Nanobody design against a SpoIIAA-like protein

The target is a SpoIIAA-like protein from Comamonadaceae, and the sequence below may be one domain of it. The name recalls SpoIIAA, a regulator of sporulation in Bacillus. The binder is a nanobody (VHH), and both chains are numbered sequentially from their first residue.

Target sequence: MGFQVDINRFVDYMEVVVSGPSDIKSFVDLVHDIEEDSLSWADRKVLVDLRHVAGQLDATEQVFLGELVAQQLPHLEKVASVVPAEQITRNSEAAARTHGMQLRVFVSHDEAVSWLREGAAA

Starting nanobody: EVQLVESGGGLVQPGGSLRLSCAASGRTFSTKQMGWFRQAPGKGRELVASILSPKGSTYYPDSVEGRFTISRDNAKRMVYLQMNSLRAEDTAVYYCAAVVLNPSGSLTLYWGQGTQVTVSS

A model of the two together, with the target as the first chain:
């Protein structure tokens, strides 16, 4: 039982919309799907919309995943995740940043998009 | 397929040391990340050490930092957890996990069956 994943291209970022039950295996699969797909993307900015994912990884699983993301997706400039407000944590941000990746977690889709566009050469 | 088998658990006194081993068997593969998790009765599973491949970067939570060391031997397909200065609160079943790169390019997460560590006076 894995994630359902929809990938939408916008002019200056890619959107990955995810639904299904949360578990570490499904997230590892998602990292691979993004890694494979993103090799052909023109933009290196990604919004991952997790608002329809049921449940949440525990804190140490989030660290494990954040490290994997930073290792497997070094070509991405910015990764923004959008989660329900009750699920917001900073574990994956901190883990990814330790390995040099700009990853941030938001509860607002609009704020996530605004952050992805910061510093863009219009 | 790939199987992970942990060994090296047992009974040890507080302040003692144990070395856990995780042997990979089955088809030839490469790994992107390995980790040790533990689960005490009635508690959630928690990561106690991880190591990235090929980068080699390691992570430890504060509860075990300075006491536990993860290492790997690629030629032997082994991952190790050296546990020093053990405490009663380290009592748990310890599981090895590996993110394996498949020939297709996909990633698969494998878990071992676990090995019991008991720290008791």
């Amino acid at each position: 039982m894995g994630f359902q994943v929809d990938i939408n291209r916008f002019v200056d970022y890619m959107e990955v919309v995810v639904s299904g039950p949360s578990d570490i295996k499904s997230f590892v699969d998602l990292v691979h799907d993004i890694e494979e797909d993103s090799l052909s993307w023109a933009d290196r900015k990604v919004l991952v919309d997790l608002r329809h994912v049921a449940g949440q990884l525990d804190a140490t699983e989030q660290v494990f995943l954040g490290e994997l993301v930073a290792q497997q997706l070094p070509h991405l400039e910015k990764v923004a995740s959008v989660v329900p407000a009750e699920q917001i944590t900073r574990n994956s941000e901190a883990a990814a940043r330790t390995h040099g990746m700009q990853l941030r977690v938001f509860v607002s889709h609009d704020e996530a998009v605004s952050w992805l566009r910061e510093g863009a050469a219009a | 397929e790939v199987q992970l088998v942990e060994s090296g658990g047992g009974l040890v006194q507080p302040g003692g040391s144990l070395r856990l081993s995780c042997a990979a068997s089955g088809r030839t593969f490469s790994t992107k990340q390995m980790g040790w998790f533990r689960q005490a009765p009635g508690k959630g599973r928690e990561l106690v050490a991880s190591i990235l491949s090929p980068k080699g970067s390691t992570y430890y939570p504060d509860s075990v930092e300075g006491r536990f060391t993860i290492s790997r031997d690629n030629a032997k397909r082994m991952v190790y957890l050296q546990m020093n200065s053990l405490r009663a609160e380290d009592t748990a079943v310890y599981y090895c996990a590996a993110v394996v790169l498949n020939p297709s390019g996909s990633l698969t997460l494998y878990w071992g069956q676990g090995t019991q560590v008991t720290v008791s006076s």

The site lies mostly on helices. Its greasy residues are I24, V28, V31, V63, F64 and L68. Around them sit the acids D29, D33, E35, E61 and E67, and the polar residues H32, Q71 and Q72. The loop residue D58 is at the edge. The starting nanobody reaches this surface with all three CDRs and part of its framework, including a salt bridge from its R45 to the target's E61.

Structures and binding effects alike are computed, not measured in any experiment. Each trial is compared with the reference, meaning the best design so far.

Trial 1. The mutations are M34A in CDR1 and L52D in CDR2. In the reference, M34 only grazes the target's F64, while L52 lies against E67, Q71 and H99. The pair is predicted to diminish binding greatly, and the reference is kept. The model finds no dependable placement for the variant, so its new contacts can't be read. One plausible cost is an acid at position 52 close to the target's acidic E67, in this version of the binder.

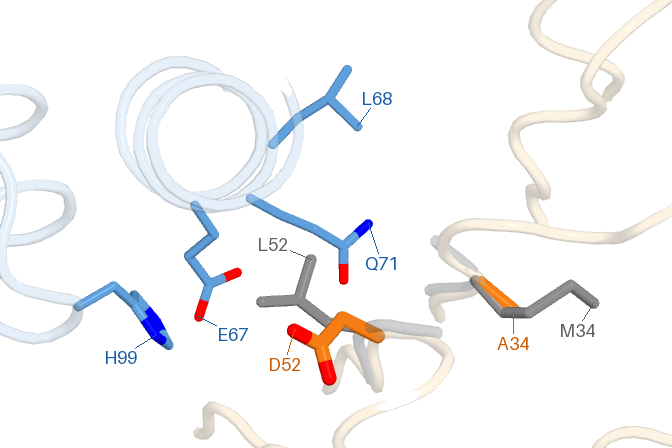
Trial 1, L52D and M34A laid onto the earlier design's pose, with the old side chains gray, the new ones orange and the target's E67, L68, Q71 and H99 blue. These views use one predicted model apiece and draw its polar contacts as dashes; the text counts only contacts that most of the models share.

Trial 2. Two CDR2 mutations are made, L52I and Y59V. L52 covers the target's E67, Q71 and H99, and Y59 rests on V63 and E67. Predicted binding is far weaker, so neither mutation is carried forward. Again no reliable pose emerges. Valine is smaller than tyrosine and has no ring, so it probably covers less of V63 and E67, though L52I could also contribute.

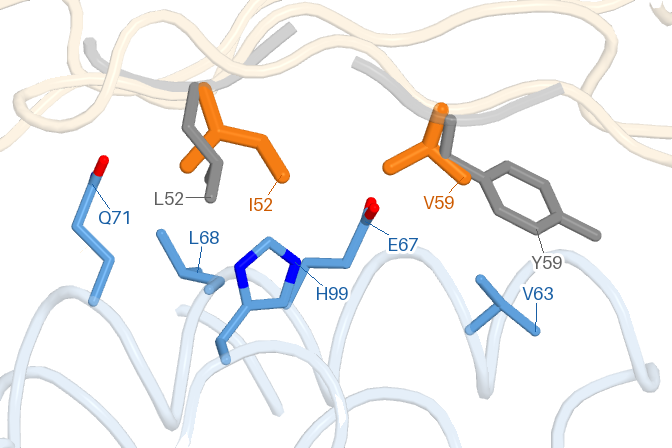
Trial 2, L52I and Y59V laid onto the earlier design's pose, near the target's V63, E67, L68, Q71 and H99.

Trial 3. L52Q in CDR2 is combined with L109I in CDR3. The first replaces the leucine that lies over the target's E67, Q71 and H99; the second alters a leucine resting on I24. The variant ranks far worse, and the reference is unchanged. Its placement is too uncertain to interpret. Leucine to isoleucine is a mild change and glutamine is similar in size to leucine, so the contacts don't explain so large a drop.

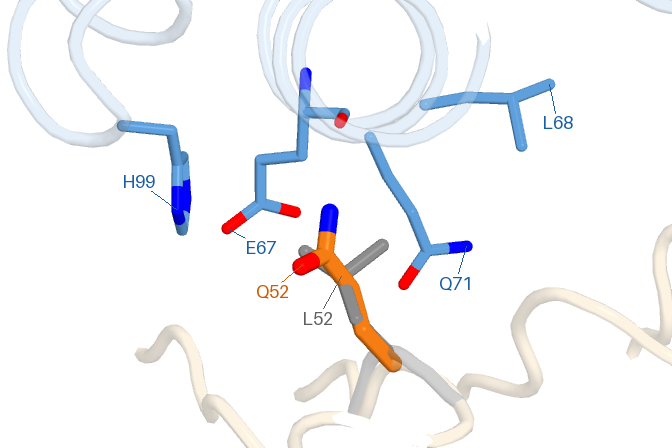
Trial 3, L52Q laid onto the earlier design's pose, near the target's E67, L68, Q71 and H99.

Trial 4. The mutations are Y59N in CDR2 and L107D in CDR3. Y59 sits against the target's V63 and E67, and L107 against V28 and H32. Together they are predicted to weaken binding severely, and the reference stands. The modelled complex is not trustworthy enough to show new contacts. A charged aspartate is a poor replacement for a leucine that rests on greasy V28, which may be part of the cause.

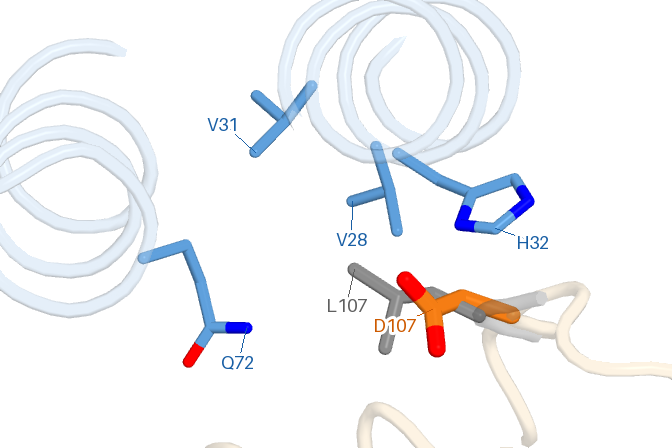
Trial 4, L107D laid onto the earlier design's pose, near the target's V28, V31, H32 and Q72.

Trial 5. L52S in CDR2 comes with S106D in CDR3. L52 has the contacts already described, with the target's E67, Q71 and H99, and S106 touches H32. Binding is predicted to be much weaker, and both mutations are dropped. No pose can be relied on here either. The target's D29 and D33 lie near H32, so an acid at position 106 may be repelled, but the trial can't separate this from the loss of L52.

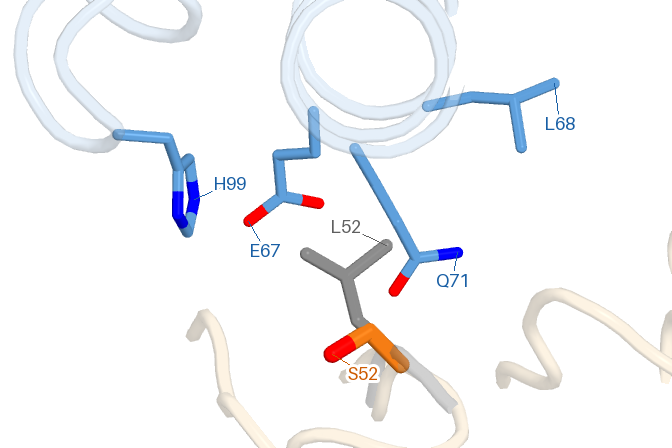
Trial 5, L52S laid onto the earlier design's pose, near the target's E67, L68, Q71 and H99.

Trial 6. K32I in CDR1 is paired with L101R in CDR3. The backbone of K32 hydrogen-bonds to the target's Q71 and its side chain lies along Q72; L101 has no lasting contact. This variant ranks better and becomes the new reference, carrying both mutations. I32 keeps the backbone bond to Q71 and covers L68 as well as Q72, while R101 forms a salt bridge with E35. That new pairing of opposite charges is a likely contributor, although the two mutations were not tested apart.

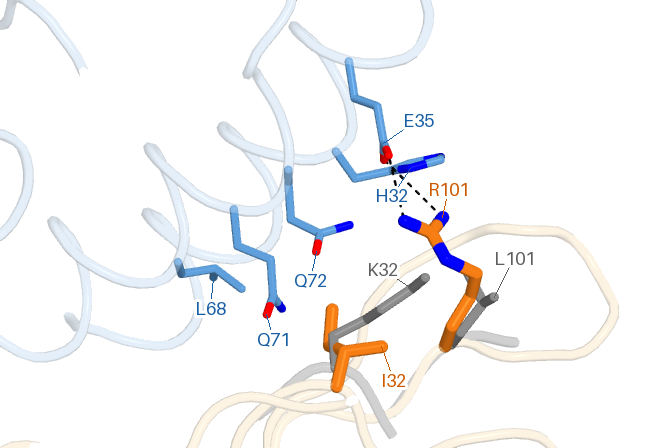
Trial 6, K32I and L101R, near the target's H32, E35, L68, Q71 and Q72.

Trial 7. The mutations are I32Y in CDR1 and S53N in CDR2. I32 covers the target's L68 and Q72 and bonds to Q71 through its backbone; S53 also makes a backbone hydrogen bond to Q71. The pair is predicted to bind far more weakly, so I32 and S53 stay. The variant's contacts are left unresolved. Both new side chains are larger than the old ones, and crowding near Q71 is a possible reason.

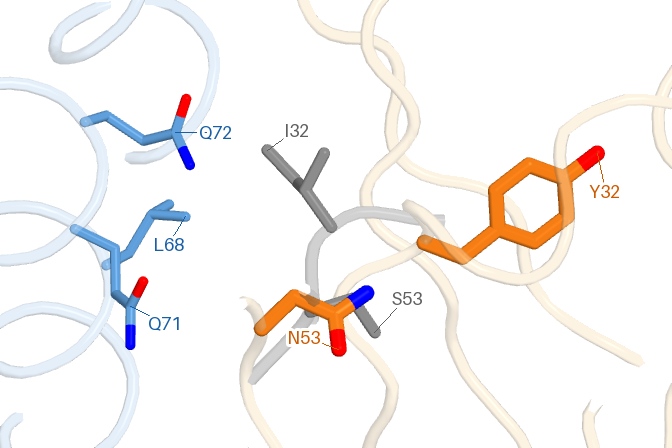
Trial 7, I32Y and S53N, near the target's L68, Q71 and Q72.

Trial 8. S50H in CDR2 is tried with R101H in CDR3. S50 touches the target's F64 and hydrogen-bonds to E67, and R101 holds its salt bridge with E35. Predicted binding is weaker, and the reference is kept. H50 retains both of the serine's contacts and also lies against E67, but H101 now hydrogen-bonds to Q72 instead of pairing with E35. Histidine is mostly uncharged at neutral pH, so losing that charge pair may matter. Nearby, the binder's Q33 trades its bond to E67 for others, to Q71 and the backbone of L68.

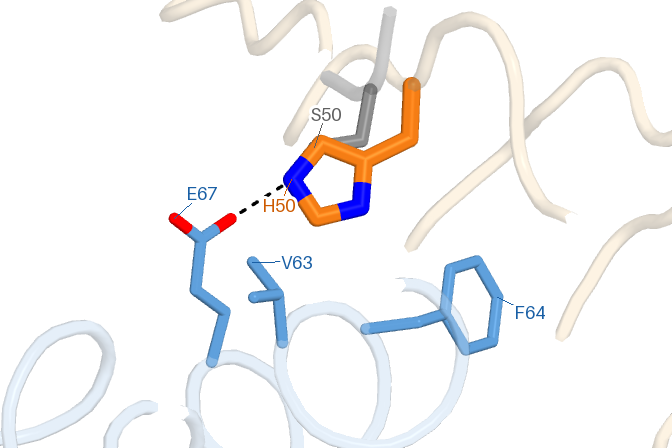
Trial 8, S50H, near the target's V63, F64 and E67.

Trial 9. Q33N in CDR1 joins S50P in CDR2. The side chain of Q33 hydrogen-bonds to the target's E67 and to the backbone of F64, and it rests on F64 and L68. S50 touches F64 and bonds to E67. The result ranks far worse, and neither mutation is adopted. The model gives no steady arrangement to examine. Asparagine is shorter than glutamine, so it may fail to reach the same partners, but S50P is an equally open suspect.

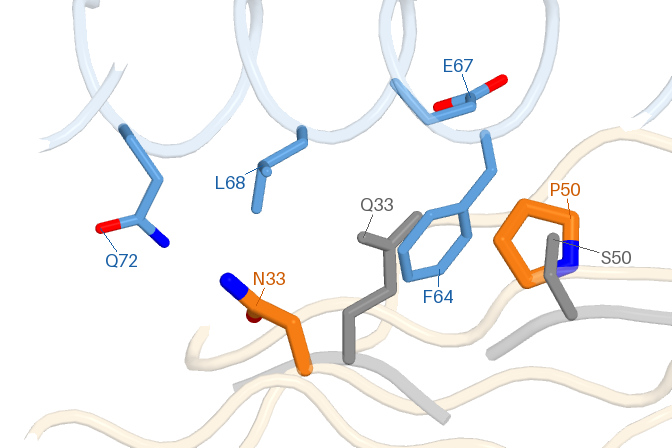
Trial 9, Q33N and S50P, near the target's F64, E67, L68 and Q72.

Trial 10. Three mutations are made together: Q33K in CDR1, P54S in CDR2 and S106R in CDR3. Q33 has the contacts given above, P54 only brushes the target's Q71, and S106 rests on H32. The combination is predicted to boost binding, and all three mutations enter the reference. K33 forms a salt bridge with E67 and still covers F64. S54 hydrogen-bonds to Q71. R106 bridges to D29 and D33 while bonding to H32. Some contacts disappear, including the backbone bond from I32 to Q71. Two new positive charges facing acids probably help, though no single mutation can be credited.

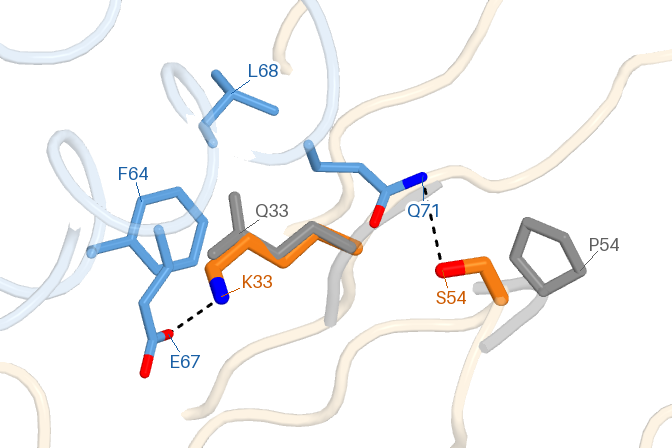
Trial 10, Q33K and P54S, near the target's F64, E67, L68 and Q71.

Trial 11. The mutations are S57R in CDR2 with R106T and L107R in CDR3. S57 makes only slight contact with the target's H99. R106 has its salt bridges to D29 and D33, and L107 lies on H32 and Q72, with a backbone bond to H32. Predicted binding is far weaker, and the reference stays in place. The variant's pose is unreliable. Threonine carries no charge to pair with D29 and D33, a likely loss, but three changes at once leave the blame shared.

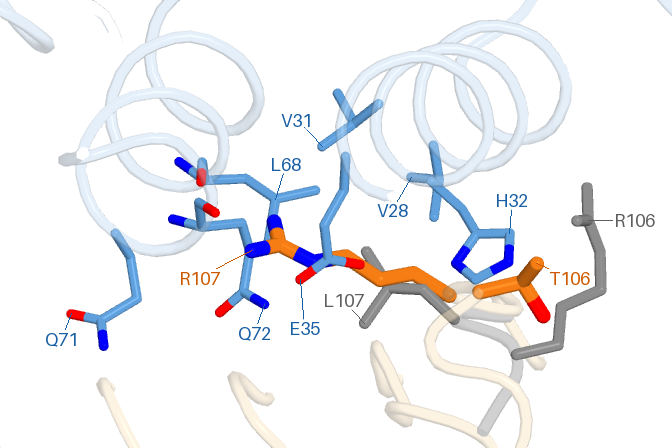
Trial 11, L107R and R106T laid onto the earlier design's pose, near the target's V28, V31, H32, E35, L68, Q71 and Q72.

Trial 12. Two neighboring CDR3 residues change, through R106V and L107Q. R106 pairs with the target's D29 and D33 and contacts H32; L107 rests on H32 and Q72. The pair is predicted to diminish binding sharply, so both original residues remain. No firm contacts can be assigned to the variant. Valine, like threonine, can't replace arginine's charge beside the two acids, but the simultaneous loss of L107 clouds the reading.

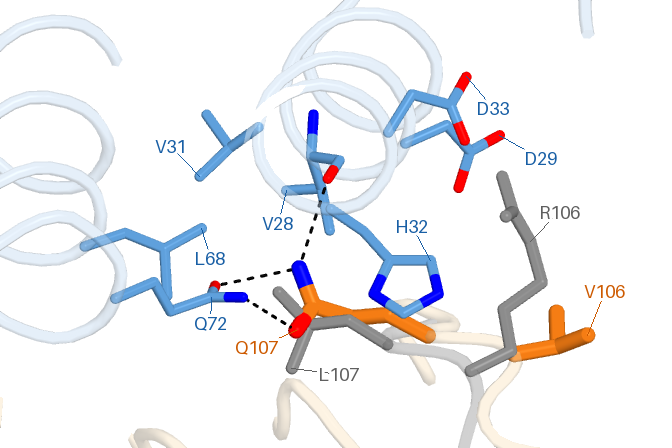
Trial 12, L107Q and R106V, near the target's V28, D29, V31, H32, D33, L68 and Q72.

Trial 13. I32G in CDR1 is combined with Y59F in CDR2. I32 now covers only the target's Q72, and Y59 only V63. The variant ranks worse, and the reference does not change. F59 still rests on V63, whereas G32 merely skims Q71. Contacts gained around E67 and Q72 accompany the loss of the S54 bond to Q71 and of the contact between the binder's W111 and I24. Glycine has no side chain to cover Q72, which may be a cost, but Y59F is not cleared.

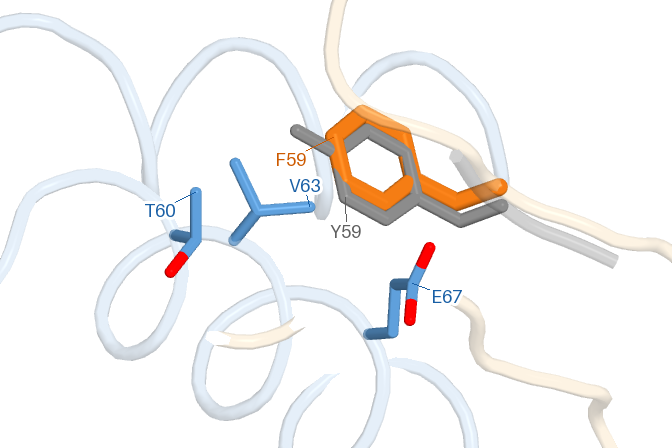
Trial 13, Y59F, near the target's T60, V63 and E67.

Trial 14. Both mutations are in CDR1, K33R and M34A. K33 bridges to the target's E67 and covers F64, which M34 just grazes. Binding is predicted to be weaker, and K33 and M34 are retained. R33 keeps the salt bridge and even adds contact with E67, while A34 touches nothing steadily. The binder's F37 loses F64, V99 loses L68 and S54 loses its bond to Q71. Since the charge pair survives, these scattered losses are a more likely cause, but which mutation brings them about is unclear.

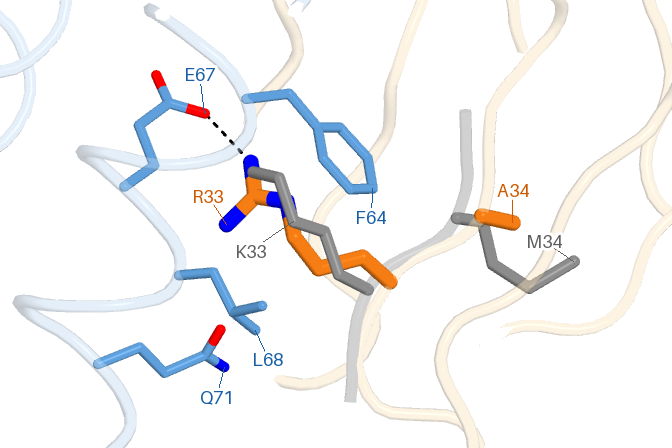
Trial 14, K33R and M34A, near the target's F64, E67, L68 and Q71.

Trial 15. L52D in CDR2 is made with P103A in CDR3. L52 now lies only against the target's Q71, and P103 has no steady contact. This pair is predicted to bind more tightly, and the reference takes on both mutations. D52 hydrogen-bonds to Q71, while A103 still touches nothing. R101 gains a bond to Q72 and L107 reaches V31, but I32 lets go of Q72 and the binder's E46 sits near the like-charged D58. An acid may suit polar Q71 better here than in trial 1, because K33 now balances the charge of E67.

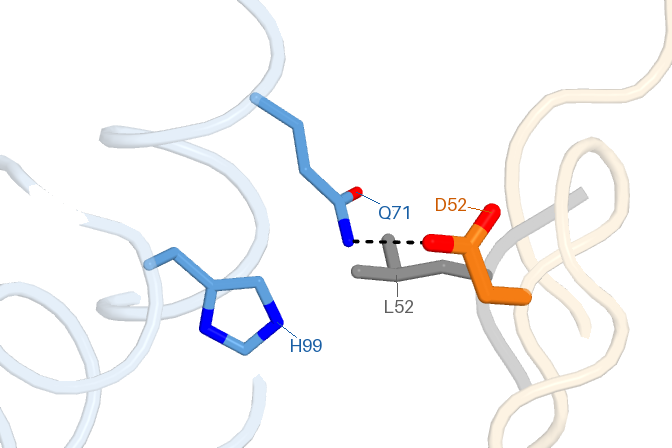
Trial 15, L52D, near the target's Q71 and H99.

Trial 16. K33N in CDR1 is paired with V99W in CDR3. K33 bridges to the target's E67 and covers F64; V99 nestles against V28, F64 and L68. The variant ranks far worse, and the reference is retained. Its interface can't be modelled with confidence. Asparagine is shorter than lysine and uncharged, so the pairing with E67 is probably lost, though the much bulkier tryptophan may be just as harmful.

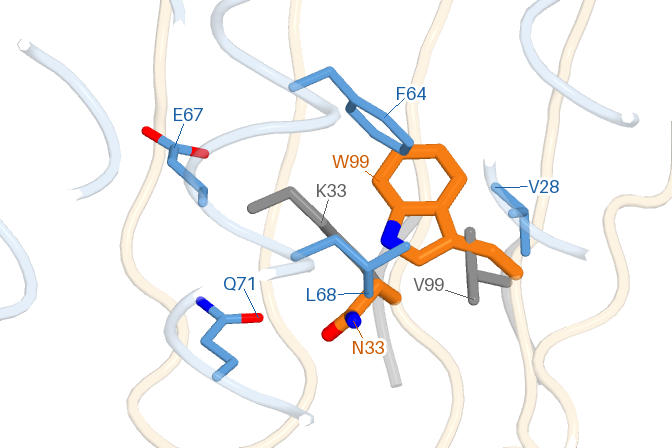
Trial 16, V99W and K33N laid onto the earlier design's pose, near the target's V28, F64, E67, L68 and Q71.

The best design is therefore the one from trial 15. It differs from the start by K32I, Q33K, L52D, P54S, L101R, P103A and S106R, and its predicted binding is far stronger.

Final nanobody: EVQLVESGGGLVQPGGSLRLSCAASGRTFSTIKMGWFRQAPGKGRELVASIDSSKGSTYYPDSVEGRFTISRDNAKRMVYLQMNSLRAEDTAVYYCAAVVRNASGRLTLYWGQGTQVTVSS

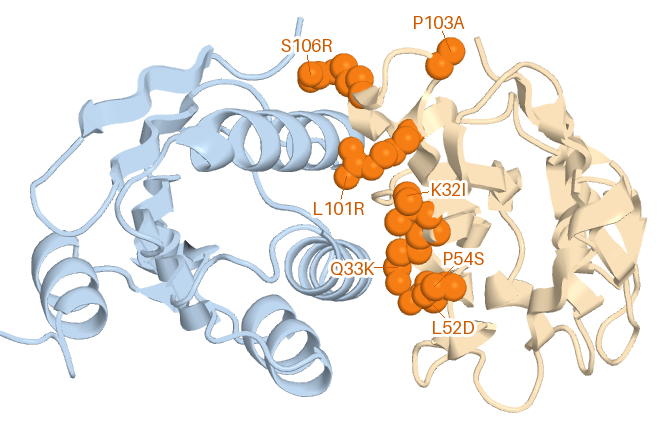
The whole final complex, with the target pale blue, the binder pale orange and the side chains that differ from the start shown as orange spheres.

What this target wants from a binder

The predictions favor positive charge where the binder meets the target's acids. K33 facing E67, R101 facing E35 and R106 facing D33 all arrive in trials that rank better. At 106, aspartate, threonine and valine all fare badly; at 33, asparagine fails twice and arginine does not improve on lysine. Each of these results includes other mutations.

Between the charges, the predictions favor greasy side chains of the right size. V99 and L107 cover the V28 and H32 region, with L109 alongside on I24, K25 and V28. Aspartate, arginine and glutamine at 107 all accompany large losses, as does tryptophan at 99. Y59 rests on V63; small replacements coincide with large losses and phenylalanine with a lesser one. S50 is best left small, since histidine and proline both appear in weaker variants.

Position 52 depends on its surroundings. Isoleucine, glutamine, serine and aspartate all fail in the starting background, yet aspartate appears in the best design once K33 is present. What to avoid, then, is acid near D29 and D33, bulk in tight places, and judging a mutation apart from its neighbors. The closeness of E46 to D58 remains a possible weak point that no trial addresses.